# Designing a minibinder against peptide deformylase

This site on peptide deformylase from a Poribacteria bacterium mixes hydrophobic side chains with many carboxylates. A binder has to cover the greasy parts without stranding charges or backbone groups away from water. All structures and outcomes here were computed, with no measured affinities behind them.

Target sequence: MEDNLTEENGKLDFHLSEDDEIYRIRMYGDPILHERALSIKAITEEDHQIAKKMLATMYSNPIGIGLAATQVGILRRLIVIDIDRDDPDNAPIVLINPEILEQEGESVIEEGCLSIPELKAEVKRPEKIIVSARTLDDEEIIIEDESLLARVLQHEIDHLNGILFIDHLSRKKQKRLKAKLRQIRQEHAEIPA

Starting binder: MLLDLEDLELIEKEKDGENEYYVFRLSKYQTIELFIIDGKKEFIIRSNLSKEESKEKEKKYVI

Residues below belong to the binder unless marked as the target's.

## 1. I45V and V62A

With I45V and V62A, the design scored about level with the start, which remained the running best. V45 kept its backbone pairing with target I142 and traded target I93 for I143. A62 lost target I65 and C113, but new backbone hydrogen bonds from L26 and I63 may have compensated.

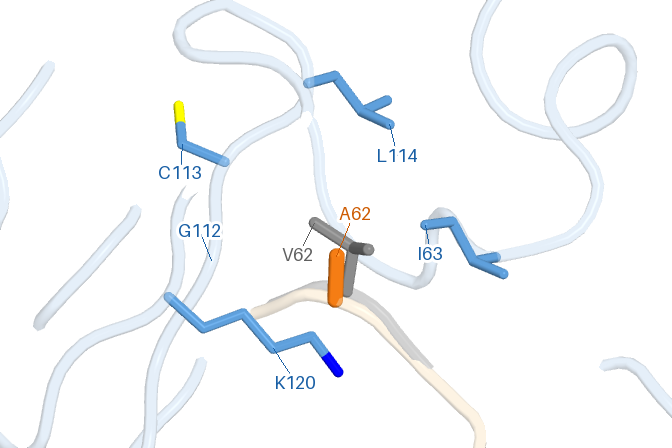
V62A near target I63, G112 and C113, with the old side chain gray, the new one orange and target residues blue. Throughout, dashed lines are the polar contacts of just the one model drawn; the text goes by what most predictions agree on, which may be fewer bonds.

## 2. L49F and E58D

L49F with E58D underperformed in silico. L49 had only grazed target I83 and S147, while E58 had rested against target I109. The variant could not be placed reliably, so no new contacts explain the decline.

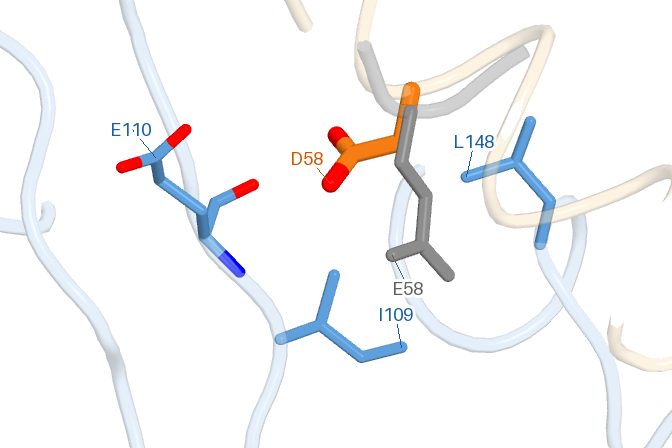
E58D beside target I109, E110 and L148.

## 3. L3Y and I63F

The L3Y, I63F variant scored far above the start and became the running best. The terminal I63 had touched target L148, V152 and H155. F63 kept these, added target I65, I109, E111 and R151, and made a backbone hydrogen bond with target G112. The ring probably filled this pocket better, although Y3 also gained a hydrogen bond, to the target's P92 backbone, so the credit cannot be divided.

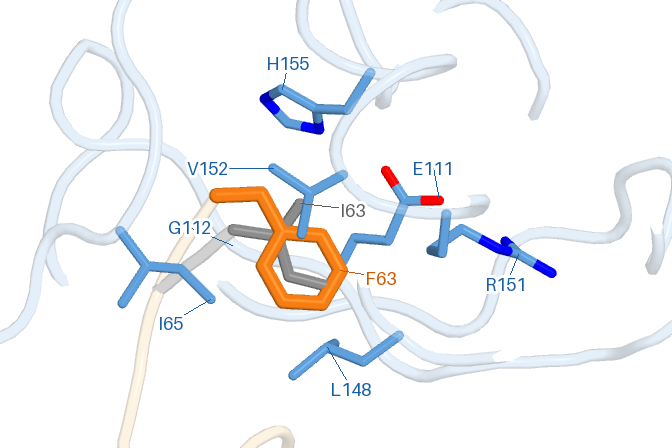
I63F among target I65, L148, R151, V152 and H155.

## 4. E42K and V62I

Adding E42K and V62I was computed to be unfavorable. K42 reached target E140, where E42 had lacked a steady partner. I62 kept both backbone hydrogen bonds but lost target C113. Weaker strand pairing may have mattered, since I45 and S47 lost backbone bonds to target E144 and D145.

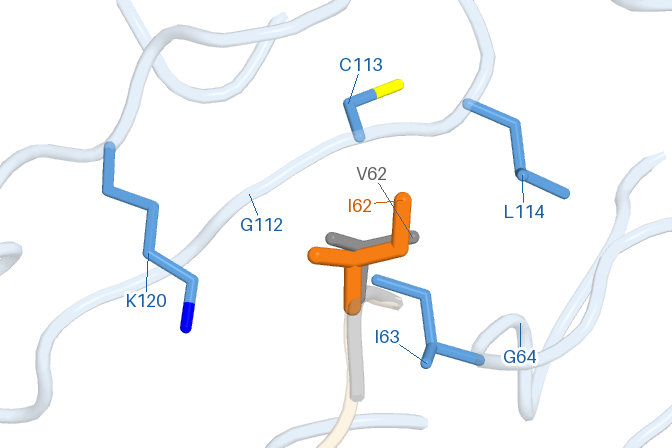
V62I near target I63, G112, C113 and L114.

## 5. L2E, Q30F and V62P

Together, L2E, Q30F and V62P were predicted to be severely damaging. Proline lacks an amide hydrogen and restricts the backbone, which plausibly explains why position 62 lost its hydrogen bonds with target I63 and I65. E2 exchanged packing against target V94 for a backbone bond to target D137, and F30 added target L149.

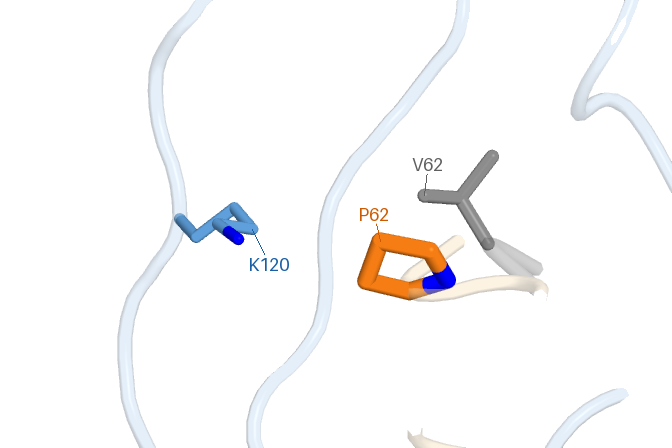
V62P and target K120, with the old binder laid onto the new pose.

## 6. M1L, D4N and Q30Y

The combination of M1L, D4N and Q30Y scored below the running best. Y30 extended from target I83 to A91, I93 and L149, L1 added target T135, and N4 made little contact. However, Y29's backbone hydrogen bond and K57's salt bridge to target D84 disappeared, perhaps outweighing the extra packing.

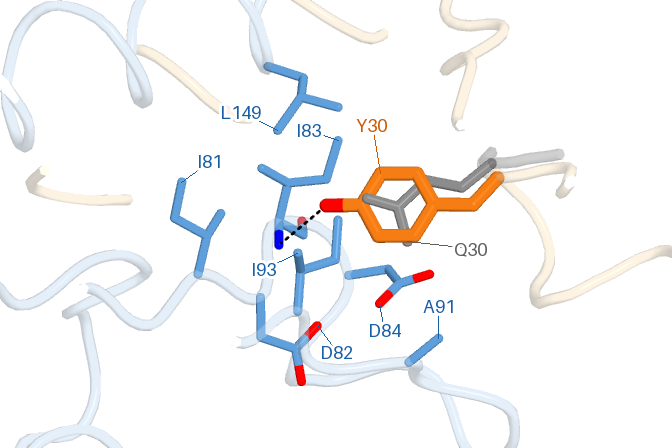
Q30Y among target I83, D84, A91, I93 and L149.

## 7. E58V and F63L

E58V plus F63L made binding less likely, by the model. V58 preserved the glutamate's contacts. L63 gained a backbone bond with target G66 but no longer reached target I65, I109 or L148, suggesting that leucine filled the pocket less completely.

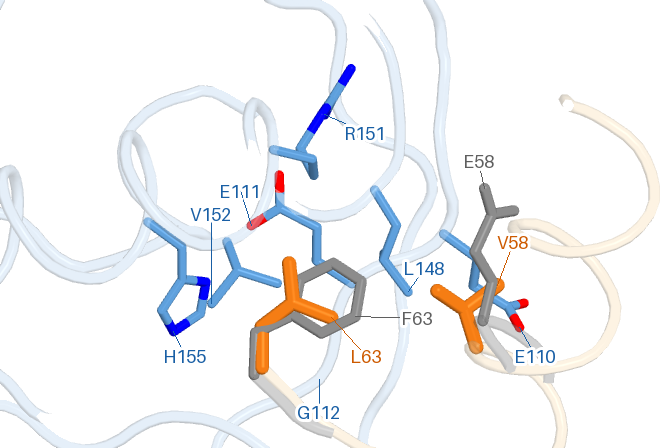
F63L and E58V near target E111, L148, R151, V152 and H155.

## 8. D7I, K28Y and S47R

A variant carrying D7I, K28Y and S47R scored far below the running best and gave no dependable pose. D7 had been peripheral, K28 had touched target D87, and S47 had hydrogen-bonded to target D145 and S147. Arginine may have been too bulky for the serine's niche, though this was not tested separately.

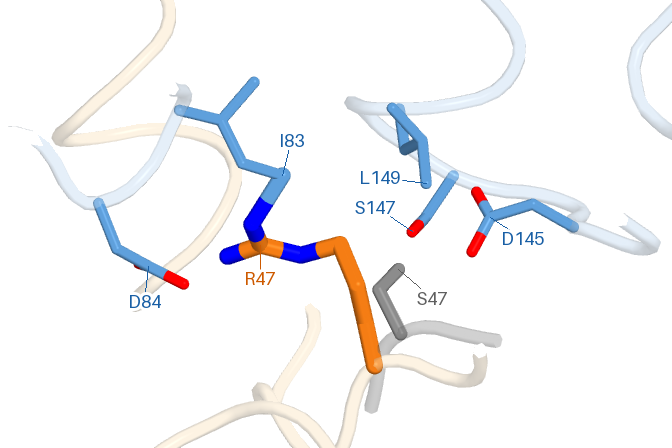
S47R beside target D145, S147 and L149.

## 9. L2V, D4E and F43K

L2V, D4E and F43K jointly underperformed in silico. K43 formed a salt bridge with target E139 and still touched target I141, while E4 found no steady partner. V2 lost target V94, and both M1 and Y3 lost hydrogen bonds, so a looser N-terminus may have offset the new charge pair.

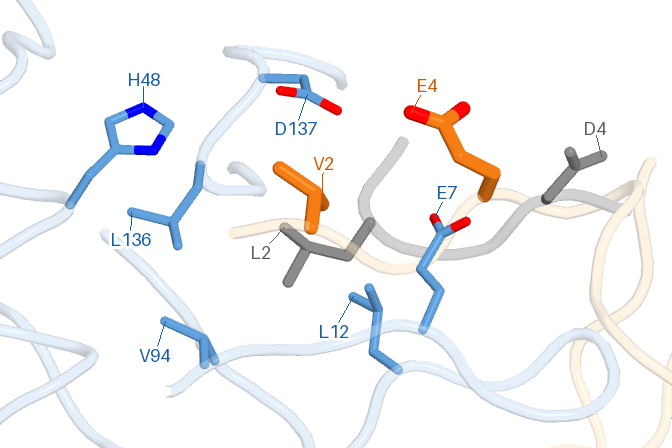
L2V and D4E near target L12, V94 and L136.

## 10. K28E and E58I

The model rated K28E with E58I as unfavorable. I58 added packing against target E110 and L148. Position 28, however, left target D87 and brought a carboxylate close to target D84, a likely source of repulsion in this acidic loop.

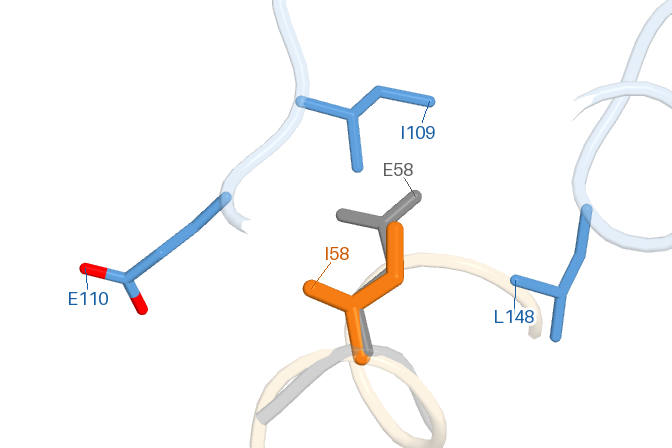
E58I beside target I109, E110 and L148.

## 11. Q30R and I44W

Q30R and I44W were predicted to be very damaging. R30 gave up target I83 but formed a salt bridge with target D84, and W44 spread from target I142 onto E144. Y29 lost its hold on target D84, so the arginine may have disrupted an existing arrangement.

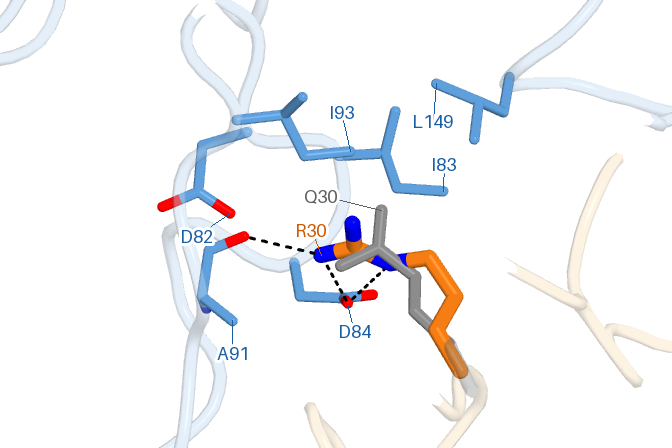
Q30R among target I83, D84, A91 and I93.

## 12. Y29K and V62Q

With Y29K and V62Q, modelled binding became much less likely. The local contacts do not explain this: both positions kept their partners, and Q62 added a hydrogen bond to the target's C113 backbone. Farther away, I45 and S47 lost backbone bonds to target E144 and D145.

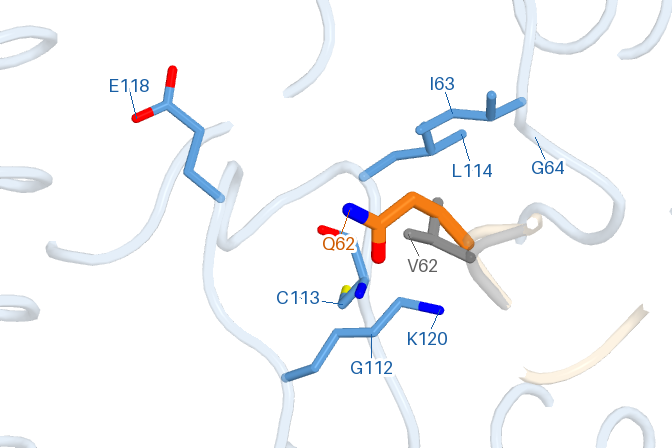
V62Q near target I63, G112, C113 and L114.

## 13. D7Y and F63S

The pair D7Y and F63S underperformed heavily in silico. Y7 settled against target G10. S63 retained the backbone bond with target G112 but packed only against target H155, presumably leaving most of the hydrophobic pocket empty. R46 also lost its salt bridge with target E144.

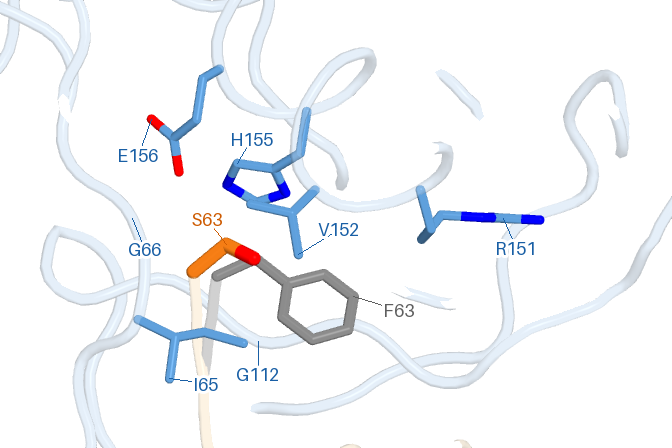
F63S among target I65, G112, V152 and H155.

## 14. D7F and K60R

D7F with K60R was computed to be strongly unfavorable. Neither site shows why, as F7 still only brushed target G10 and R60 kept the salt bridge with target D86. The backbone bonds to target E144 and D145 were again missing.

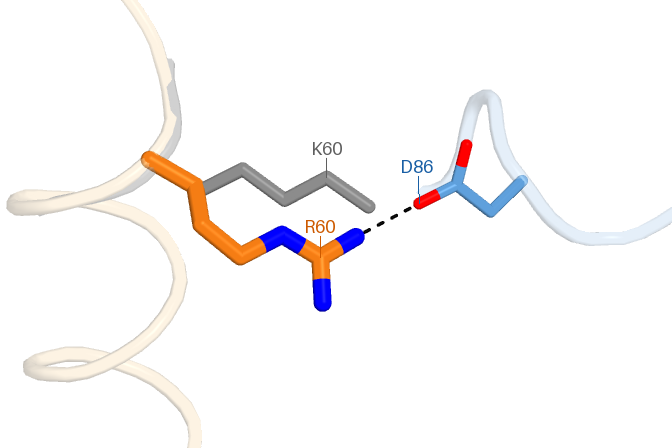
K60R beside target D86.

## 15. R46N and E58L

Introducing R46N and E58L left the design scoring far below the running best. L58 added target L148, but the shorter, neutral N46 lost the salt bridge with target E144, and I45 lost its backbone bond to the same residue. That charge pair may have helped secure the strand.

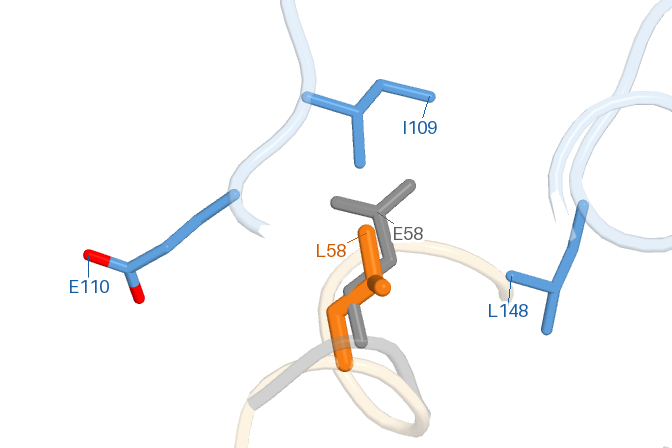
E58L near target I109, E110 and L148.

## 16. M1T, K57L and V62I

M1T, K57L and V62I together outperformed the running best in silico and were carried forward. T1 lost a backbone bond to target D137. L57 kept target L148 while shedding polar bonds to target I83 and D84, and S54 gained a hydrogen bond to the target's L148 backbone. Leucine may suit that hydrophobic neighbor better than lysine did. The I62 contacts and the S54 bond had also appeared in the unfavorable variant 4, so they do not explain the gain by themselves.

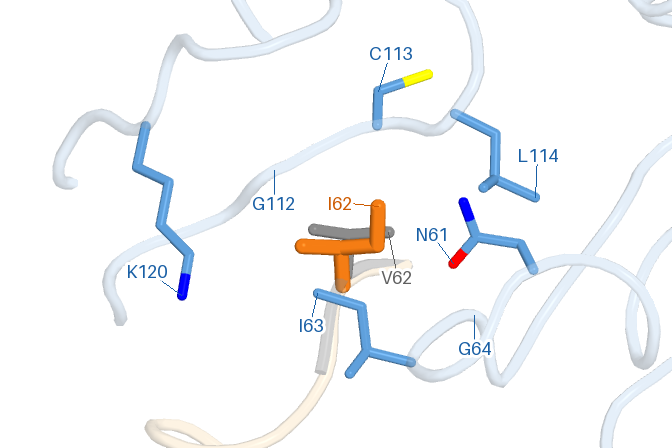
V62I among target I63, G112 and L114.

## 17. S27W, I62W and F63N

The set S27W, I62W and F63N was predicted to be highly damaging. The pose shifted, with W62 entering the pocket that F63 had occupied and N63 moving to target K120. Position 62 lost its backbone bonds with target I63 and I65, and W27 lost the serine's hydrogen bond to target D84. An aromatic ring in the pocket was apparently not enough.

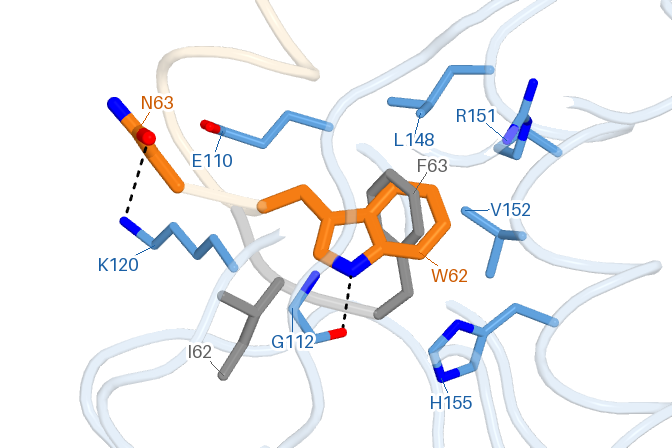
I62W and F63N near target G112, K120, V152 and H155.

## 18. D4S, Q30W and I45S

Combining D4S, Q30W and I45S scored below the running best. S4 hardly engaged the target, and S45 kept its backbone pairing but lost target I93. W30 added target I81, I93 and L149, while S27 and Y29 lost hydrogen bonds to target D84. Bulk at position 30 may again have disturbed that loop.

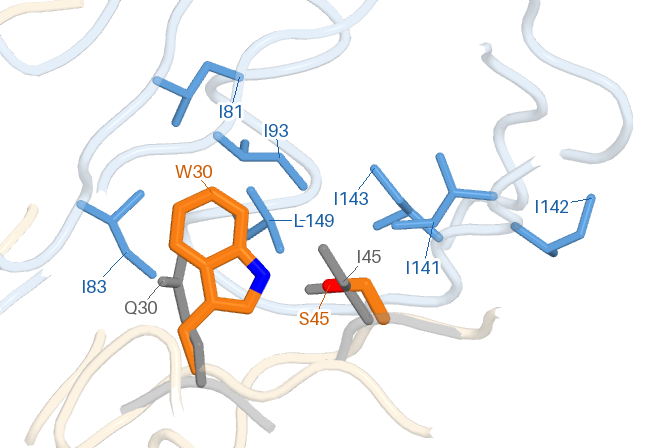
I45S and Q30W among target I83, I93, I141 and L149.

## What the target wants

The best design overall was variant 16, carrying M1T, L3Y, K57L, V62I and I63F. It scored far above the start, and its interface was predicted with confidence.

Final binder: TLYDLEDLELIEKEKDGENEYYVFRLSKYQTIELFIIDGKKEFIIRSNLSKEESKELEKKYIF

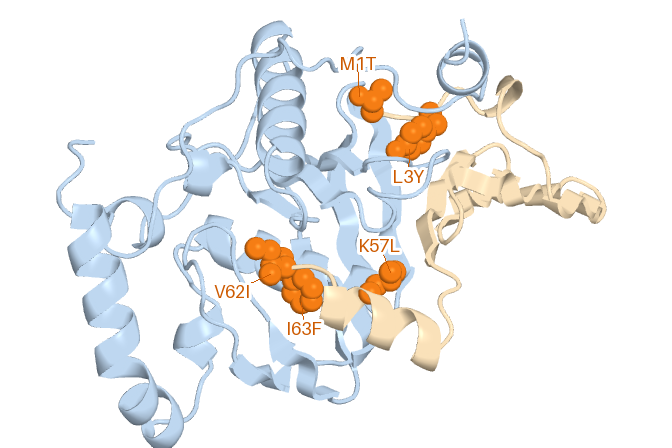
The final complex, with the target pale blue, the binder pale orange and side chains that differ from the start as orange spheres.

The predictions favor phenylalanine at position 63, in the pocket lined by target I65, L148, V152 and H155, preceded by a modest aliphatic residue whose backbone pairs with target I63 and I65. They also favor a hydrophobic strand at positions 43–45 along target I141–E144, followed by arginine at 46 and serine at 47. Tyrosine at 3 and leucine at 57 accompanied the gains, while S27, Y29, K60 and Y61 supplied polar bonds to target D84 and D86.

The model disfavored variants with smaller residues at 63, proline, glutamine or tryptophan at 62, bulky replacements for Q30, or an acid at 28. Because every variant combined mutations, these preferences are inferences. Repeatedly, extra packing or a new salt bridge failed to improve the prediction when existing hydrogen bonds along the strand or acidic loop were lost.